Engineer: The target is a bacterial PEP-CTERM/exosortase system-associated acyltransferase, possibly just one domain of it, and the binder is a nanobody.

Target sequence: MLSVSNTMISKSIENNVKLIDAYNYWFDVVPVDTIKLLEEAYRLRYQVYCKENNFETPDAFPDDCETDEFDTRSVHSLLFDRLSRSFVGTVRIILPQRYTPGRSFPIQNICSHPLLADRKLGCTQAAAEISRFAISKEYRRKAEDYRITGASSSYLHERLPVSKELIMPCITLGLIKAIMQMSVEHGITELFAVMEPALLRLLSRFSIYFRPIGPLVDYHGMRQPCYSNIETLMDRVRKERIDVWEVITDEGRLLKRQERAVHFCT

Starting nanobody: EVKLVESGGGLVQPGGSLRLSCAASGSTSDIYFMGWYRQTPGKQRDLVADISRSGNKNYGDSVKGRFTISRDNTKNTVYLQMNSLKPEDTAVYYCYGSTLDTDKYWGQGTQVTVSS

Co-folded model of the target and the binder:
């Protein structure tokens, strides 16, 4: 049985609309570069982790802003729905510490692996941990309702199928694109995560593979410590799913900028 | 208050090229999307192209492959390189800017005429 993502891509091809064009019509990655945008990311995290999923206690966050000690050393992105003009998701990457490399990342406290060795991570400054990969059910539902009931004069809106099966995969790909943008901007080539197994399975349907690097851990539910090298990941996506590659690399443009950034690692 | 000023329109032969520019001034820090719409008499404005502050681009079907949008965030300026122009591209081209909220701003328009 074909995956949901494969079925939706087939429907997009049948409507003679390329996935990259549909994605760019619907969504934009917004780098969090102002205090106002940072508050939006924190409020979206509160909505997801405190209200929708009960991963965190609401009492700990009286300002309705979910934060932790890693935020000051992180970069963030929001996923903007261009049609409903609302933020539907967010993601951050935690950047390496310059002075204490062995304690840079939360994953180092729950997983032992040679890739996580203090000396190796501190020397490169090219590793990051993905966390707070969050999609709000409430905000997604509002965005979906706008596509069904909202008036639109856009040419592409009339040609794109209105389907809940299309929205969620595109949101996921948009957040992966956000990770790639932040990684290029900060010279990151190595990504760590502690990921829900369901998210790993979804990403694999897009040919986006993170390698397990330890056993499942109880980390806000059972989670998989995992790793990917960005170049290897992108090469495989390009080979197996060129349509997905076009979305997450902005038709390759992000990889050209990464090549220039990497030469400063020494 | 935001002001958008277009330049670069004019008369060109089929197959020719033009480059449009649009500079934003005033309270520009909230402008996230910038781009171009065009309008022929008796029709509604159609998207030509837009570009976000982060560089994401979107093109109308009739211009994709022929037009290139670009943006200089330090100058608050958007550019439209129009190649392989056709008589069907004849229109008034309007610069627009948009916030992540609902605010939109429009330029006065510049005439582009493609005629032999």
């Amino acid at each position: 049985m074909l995956s949901v993502s494969n079925t939706m891509i087939s429907k997009s091809i049948e409507n003679n609309v390329k996935l990259i064009d549909a994605y760019n019509y619907w969504f934009d990655v917004v780098p969090v570069d102002t205090i106002k945008l940072l508050e939006e990311a924190y409020r979206l995290r509160y909505q997801v982790y405190c209200k929708e999923n009960n991963f965190e206690t609401p009492d700990a966050f009286p300002d309705d802003c979910e934060t932790d000690e890693f935020d000051t050393r992180s970069v963030h992105s929001l996923l903007f729905d261009r049609l409903s003009r609302s933020f539907v998701g967010t993601v951050r990457i935690i950047l390496p510490q310059r002075y204490t490399p062995g304690r840079s990342f939360p994953i180092q406290n729950i997983c032992s692996h040679p890739l996580l060795a203090d000396r190796k991570l501190g020397c490169t400054q090219a590793a990051a941990e993905i966390s707070r990969f969050a999609i709000s059910k409430e905000y997604r539902r509002k965005a979906e309702d706008y596509r069904i009931t909202g008036a639109s004069s856009s040419y592409l809106h009339e040609r794109l199928p209105v389907s809940k099966e299309l929205i969620m995969p595109c949101i996921t790909l948009g957040l992966i694109k956000a990770i790639m943008q932040m990684s290029v901007e900060h010279g990151i080539t190595e990504l760590f995560a502690v990921m829900e197994p369901a998210l790993l399975r979804l990403l694999s349907r897009f040919s986006i593979y993170f390698r397990p690097i330890g056993p499942l851990v109880d980390y806000h539910g059972m989670r998989q410590p995992c790793y990917s090298n960005i170049e290897t990941l992108m090469d495989r996506v390009r080979k197996e799913r060129i349509d997905v590659w076009e979305v997450i690399t902005d038709e390759g443009r992000l990889l050209k900028r990464q090549e220039r950034a990497v030469h400063f690692c020494t | 208050e935001v002001k958008l000023v277009e330049s670069g329109g004019g008369l060109v032969q089929p197959g020719g090229s033009l480059r449009l520019s649009c500079a934003a001034s005033g309270s520009t820090s909230d402008i996230y999307f910038m781009g171009w719409y065009r309008q022929t008499p008796g029709k509604q404005r159609d998207l030509v192209a837009d570009i976000s502050r982060s560089g994401n681009k979107n093109y109308g079907d009739s211009v994709k492959g022929r037009f290139t949008i670009s943006r200089d965030n330090t100058k608050n300026t958007v550019y439209l390189q129009m190649n392989s122009l056709k008589p069907e591209d004849t229109a008034v081209y309007y610069c627009y800017g948009s916030t992540l909220d609902t605010d939109k701003y429009w330029g006065q328009g510049t005439q582009v005429t493609v005629s032999s």

Where does the nanobody sit?

Analyst: It covers a patch of strands and the neighbouring helices and loops. There the target offers nonpolar Val30, Pro31 and Phe80, acidic Asp21 and Asp28, and basic Lys36, Arg82 and Arg85. Numbering runs sequentially along each chain, without an antibody scheme. All structures and binding effects here are computed, and would take experiments to confirm.

Engineer: What do Ser98→Thr and Thr102→Asp do together in CDR3?

Analyst: Predicted affinity is higher, so this variant becomes the parent, the design that further substitutions build on. Thr102 only grazes the target's Arg85, whereas Asp102 lies against it and forms a salt bridge. Binder position 98 and the backbone of binder Asp101 lose their hydrogen bonds to that arginine, while binder Asn58 gains contact with target Tyr25. The new charge pair is a plausible cause, but neither substitution is tested alone.

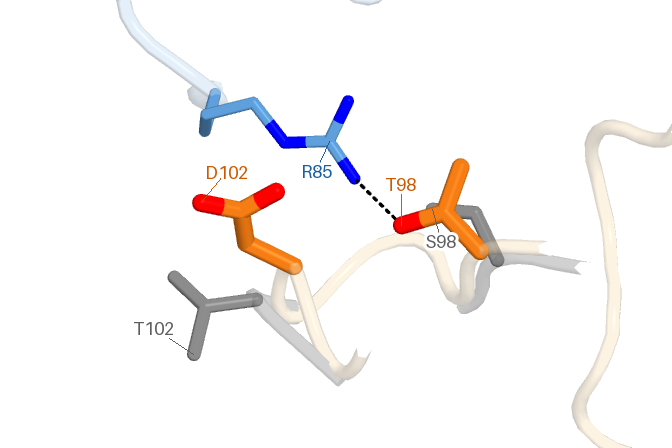
Ser98→Thr and Thr102→Asp beside target Arg85, with old side chains in gray, new ones in orange and target residues in blue. Throughout, dashed lines are the polar contacts of just the one model drawn; some don't hold up in repeat predictions, and the text doesn't count them.

Engineer: How about Tyr32→Met in CDR1?

Analyst: It is predicted to impair binding severely. Tyr32 hydrogen-bonds to the target's Asp28 and Val29 backbone, and rests on its Val30. With methionine, the nanobody has no reliable placement, probably because a flexible thioether replaces neither the ring nor its hydrogen-bond donor.

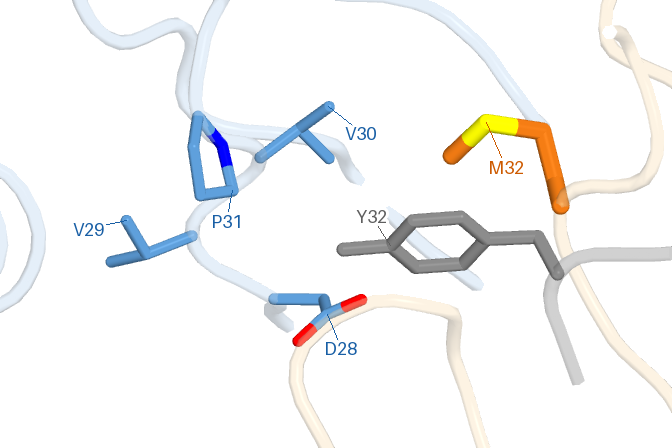
Tyr32→Met with target Asp28, Val29, Val30 and Pro31.

Engineer: And Ser54→Tyr in CDR2?

Analyst: Predicted affinity is much lower. In the parent, Ser54 hydrogen-bonds to the target's Asp28 and Val29 backbone. Tyrosine instead reaches target Pro31 and hydrogen-bonds to target Asp33, and the nanobody shifts. The ring seems too large to place its hydroxyl where serine does.

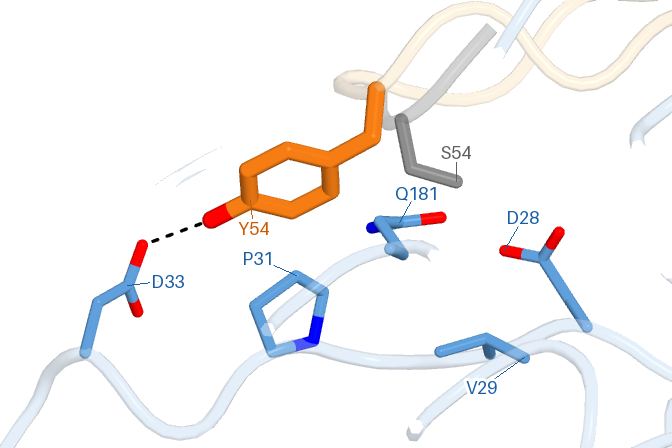
Ser54→Tyr with target Asp28, Val29, Pro31 and Asp33.

Engineer: What happens with Asn58→Ile in CDR2 plus Thr99→Val in CDR3?

Analyst: The pair is predicted to impair binding greatly. Ile58 touches target Asn24 and Tyr25, as asparagine does, but Val99 loses the backbone hydrogen bond to target Arg85 and finds no lasting contact. The binder's Asn56 and Leu100 lose their packing against target Asp28 and Val30 respectively, and its Lys104 comes near the similarly positive Arg85. The loops may be rearranging, though either substitution could be responsible.

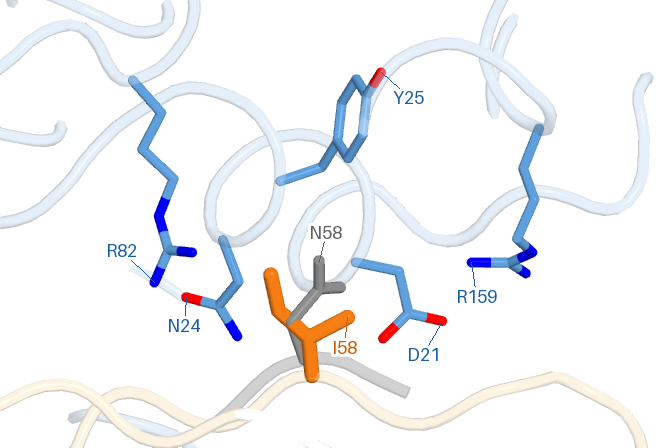
Asn58→Ile with target Asn24, Tyr25 and nearby residues.

Engineer: What about Phe33→Arg in CDR1 with Ser54→Asp in CDR2?

Analyst: This variant has far lower predicted affinity. Phe33 nestles against the target's Asp28, Phe80 and Arg82. Arginine makes a salt bridge to Asp28, but gives up Phe80 and puts positive charge beside Arg82. Binder Asp54 touches target Val29 and Gln181, trading serine's hydrogen bonds for negative charge near Asp28, which also loses its bond to binder Tyr32. With opposite target charges so close together, repulsion may outweigh the new salt bridge, although the two substitutions cannot be separated.

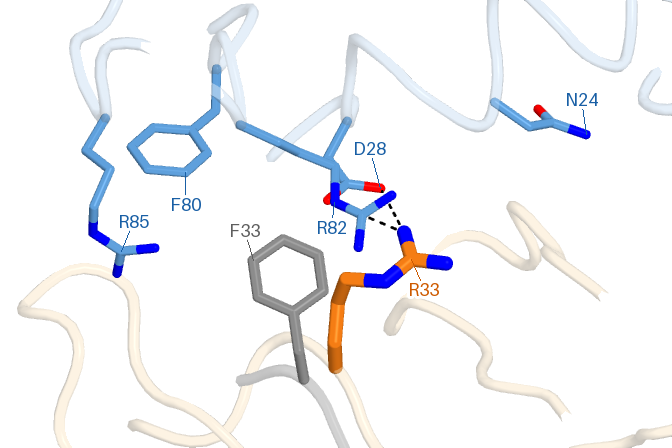
Phe33→Arg with target Asp28, Phe80 and Arg82.

Engineer: In CDR3, how does Asp102→Glu fare?

Analyst: Predicted affinity is much lower. Both acids lie against target Arg85 and form a salt bridge with it, so the contacts do not explain the cost of the extra methylene. The parent keeps aspartate.

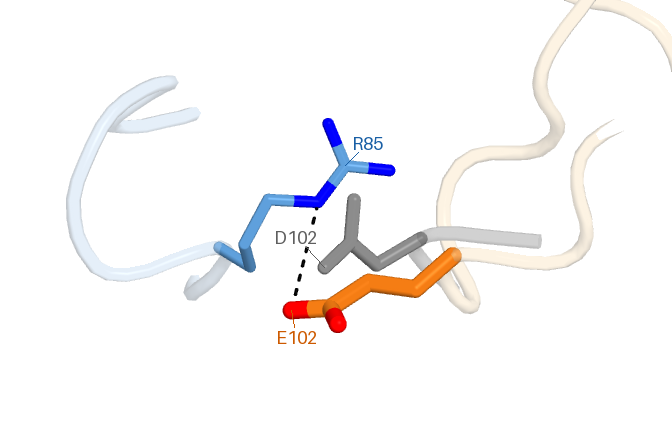
Asp102→Glu beside target Arg85.

Engineer: And Tyr32→Ala with Phe33→Leu, both in CDR1?

Analyst: Together they are predicted to impair binding badly, and no dependable bound arrangement emerges. Alanine cannot make tyrosine's hydrogen bonds to target Asp28 and Val29, and leucine lacks the flat ring that meets target Phe80 and Arg82. Losing both aromatics probably removes too much of the interface, but leucine's own effect remains unknown.

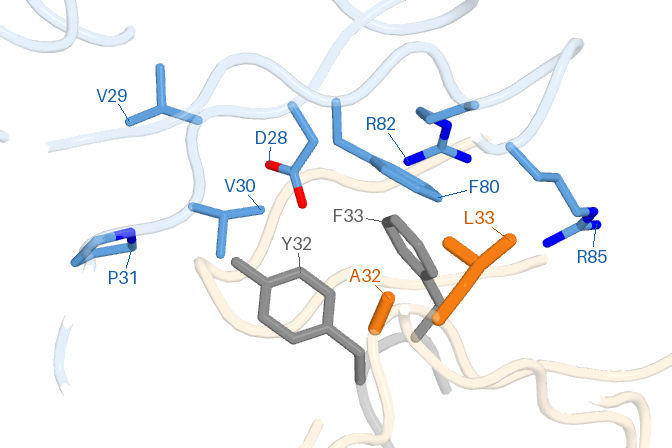
Tyr32→Ala and Phe33→Leu with target Asp28, Val29, Val30, Phe80 and Arg82.

Engineer: What does Leu100→Ile do in CDR3?

Analyst: It gives far lower predicted affinity. Leucine sits against target Val30 and Phe80, and isoleucine keeps both while adding target Phe87, so the contacts offer no clear reason. Branching closer to the backbone might strain the loop or alter the fit.

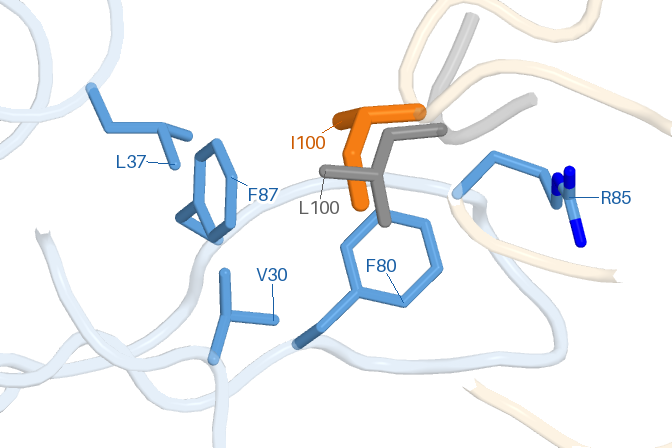
Leu100→Ile with target Val30, Phe80 and Phe87.

Engineer: How about Tyr32→Trp in CDR1 together with Asp102→Lys in CDR3?

Analyst: Predicted affinity is essentially unchanged, and the parent stays. Trp32 keeps the hydrogen bond to target Asp28 and contact with Val30, loses the bond to the Val29 backbone, and reaches Pro31. Lys102 still touches target Arg85 but cannot form the salt bridge. In the framework, binder Asp61 gains contact with target Arg159. The substitutions could both be neutral, or they could cancel.

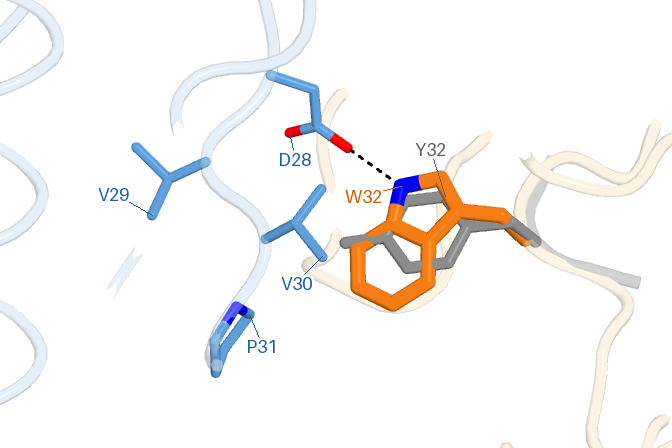
Tyr32→Trp with target Asp28, Val29, Val30 and Pro31.

Engineer: What about Lys57→Arg in CDR2?

Analyst: It is predicted to improve binding, and this variant is the new parent. Lys57 only brushes target Asn24. Arg57 hydrogen-bonds to it through its own backbone and lies against target Arg253. Both arginines are positive, but their flat guanidinium groups can stack, which may make the pairing tolerable. The gain comes despite binder Asn56 losing its packing against target Asp28, and binder Thr99 its backbone bond to target Arg85.

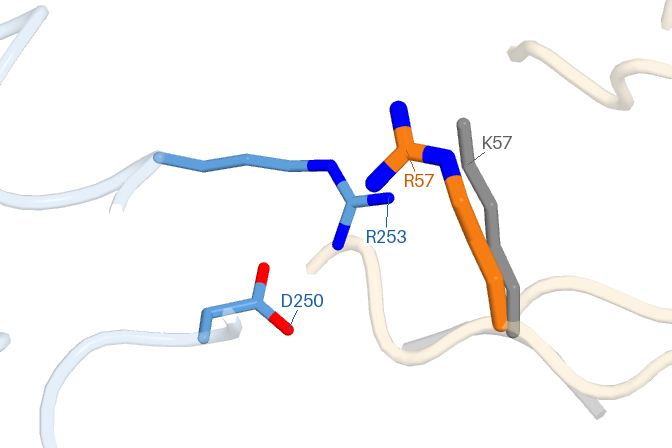
Lys57→Arg with target Asp250 and Arg253.

Engineer: And next to it, Asn58→Tyr?

Analyst: Predicted affinity is lower. In this parent, Asn58 hydrogen-bonds to the backbone of target Asn24 and Tyr25. Tyrosine still touches both, but bonds to target Arg159 instead. Binder Asn56 moves its packing from target Asn24 to Asp28 and bonds to target Lys177, while binder Lys64 settles against target Asp21. These additions apparently do not make up for asparagine's hold on the backbone.

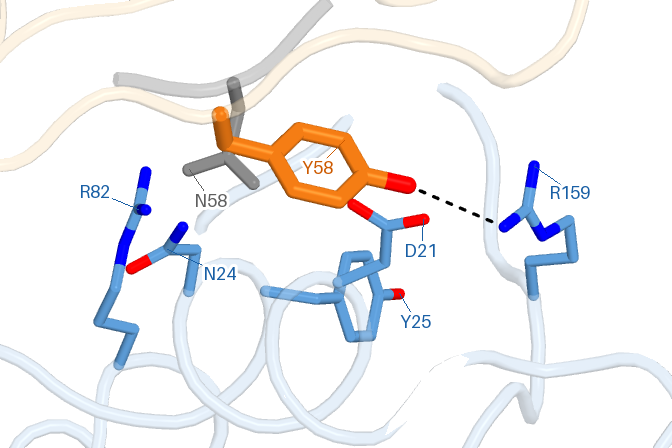
Asn58→Tyr with target Asn24, Tyr25 and Arg159.

Engineer: What does Tyr32→Trp do by itself in this parent?

Analyst: Predicted affinity is higher, and the substitution is carried forward. Tryptophan preserves the hydrogen bond to target Asp28 and spreads across Val30 and Pro31, giving up tyrosine's packing against Asp28 and its bond to the Val29 backbone. Binder Asn56 switches its hydrogen bond from target Asp28 to Asn24, while regaining packing against Asp28. A broader ring that still donates a hydrogen bond seems to suit this spot. That suggests Asp102→Lys offsets a benefit in the earlier pair, although the parents differ.

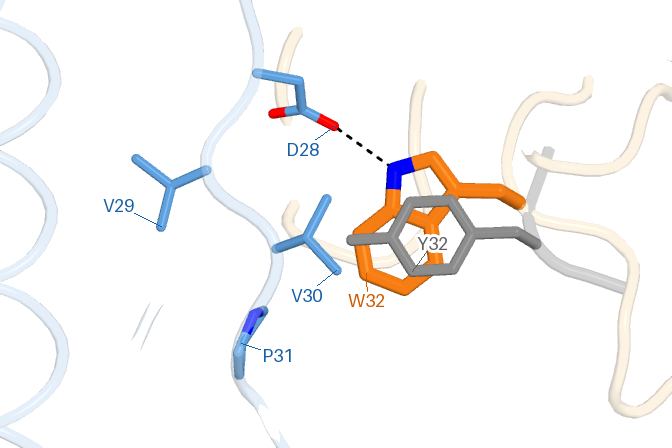
Tyr32→Trp beside target Asp28, Val29, Val30 and Pro31.

Engineer: How does Leu100→Glu fare in CDR3?

Analyst: It is predicted to impair binding sharply, leaving no trustworthy model of the complex. Leucine covers the target's nonpolar Val30 and Phe80, where a carboxylate would probably have to shed water for little return.

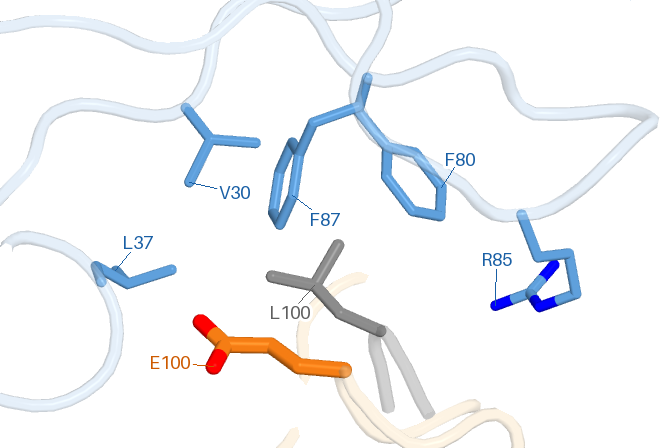
Leu100→Glu laid onto the parent's pose, with target Val30, Phe80 and Phe87.

Engineer: And its neighbour, Asp101→Glu?

Analyst: Predicted affinity is about the same, so the parent keeps aspartate. Either acid forms a salt bridge with target Lys36, whose flexible side chain may absorb the difference in length.

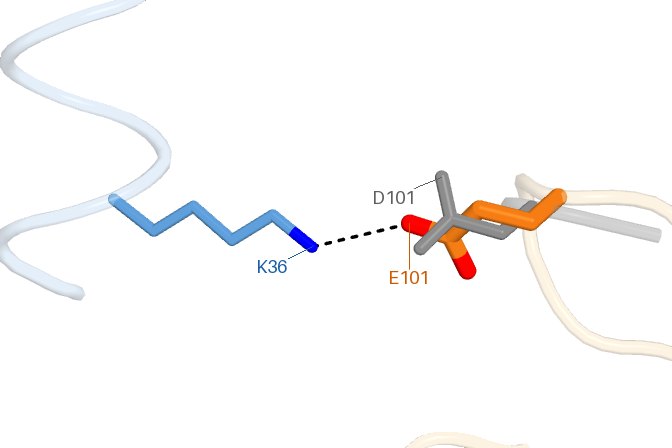
Asp101→Glu beside target Lys36.

Engineer: Which design comes out best overall?

Analyst: The one carrying Tyr32→Trp, Lys57→Arg, Ser98→Thr and Thr102→Asp. Its predicted affinity is much higher than the starting nanobody's, and its interface is modelled with confidence.

Final nanobody: EVKLVESGGGLVQPGGSLRLSCAASGSTSDIWFMGWYRQTPGKQRDLVADISRSGNRNYGDSVKGRFTISRDNTKNTVYLQMNSLKPEDTAVYYCYGTTLDDDKYWGQGTQVTVSS

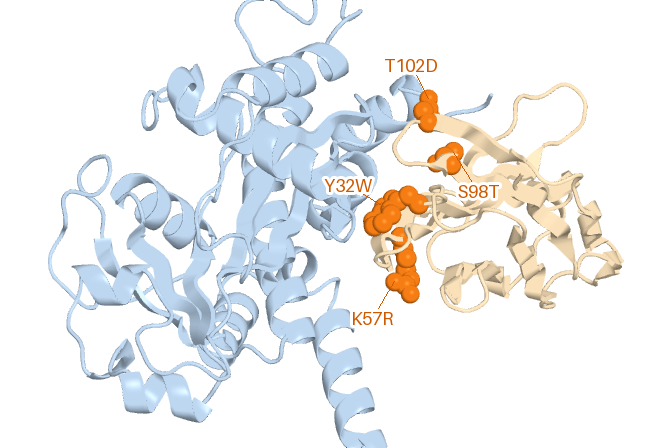
The whole final complex, with the target in pale blue, the binder in pale orange and side chains that differ from the start as orange spheres.

Engineer: So what does this target want from a binder?

Analyst: The predictions favor aromatic rings and small polar groups around the target's Asp28. Binder position 32 does best with an aromatic hydrogen-bond donor, tryptophan ahead of tyrosine. Beside it, Phe33 covers target Phe80 and Arg82, though it is never varied alone. Binder Ser52 and Ser54 supply compact hydroxyls for Asp28.

Further along CDR2, they favor Asn58 for bonding to the target backbone, and Arg57, which in the final model rests against target Arg253 and forms a salt bridge with target Asp250. In CDR3, they favor leucine at 100, either acid at 101 facing target Lys36, and aspartate over glutamate at 102 facing target Arg85. Binder Asp50 and Lys64 pair with target Arg82 and Asp21 respectively, but their importance is untested.

The predictions argue against losing the ring at binder position 32, putting bulky tyrosine at 54 or 58, or placing an acid at 100, and they suggest caution with new charges around the target's Asp28 and Arg82. Even conservative swaps at binder positions 100 and 102 give much lower predicted affinity, so exact shape appears to matter there as well as chemical class.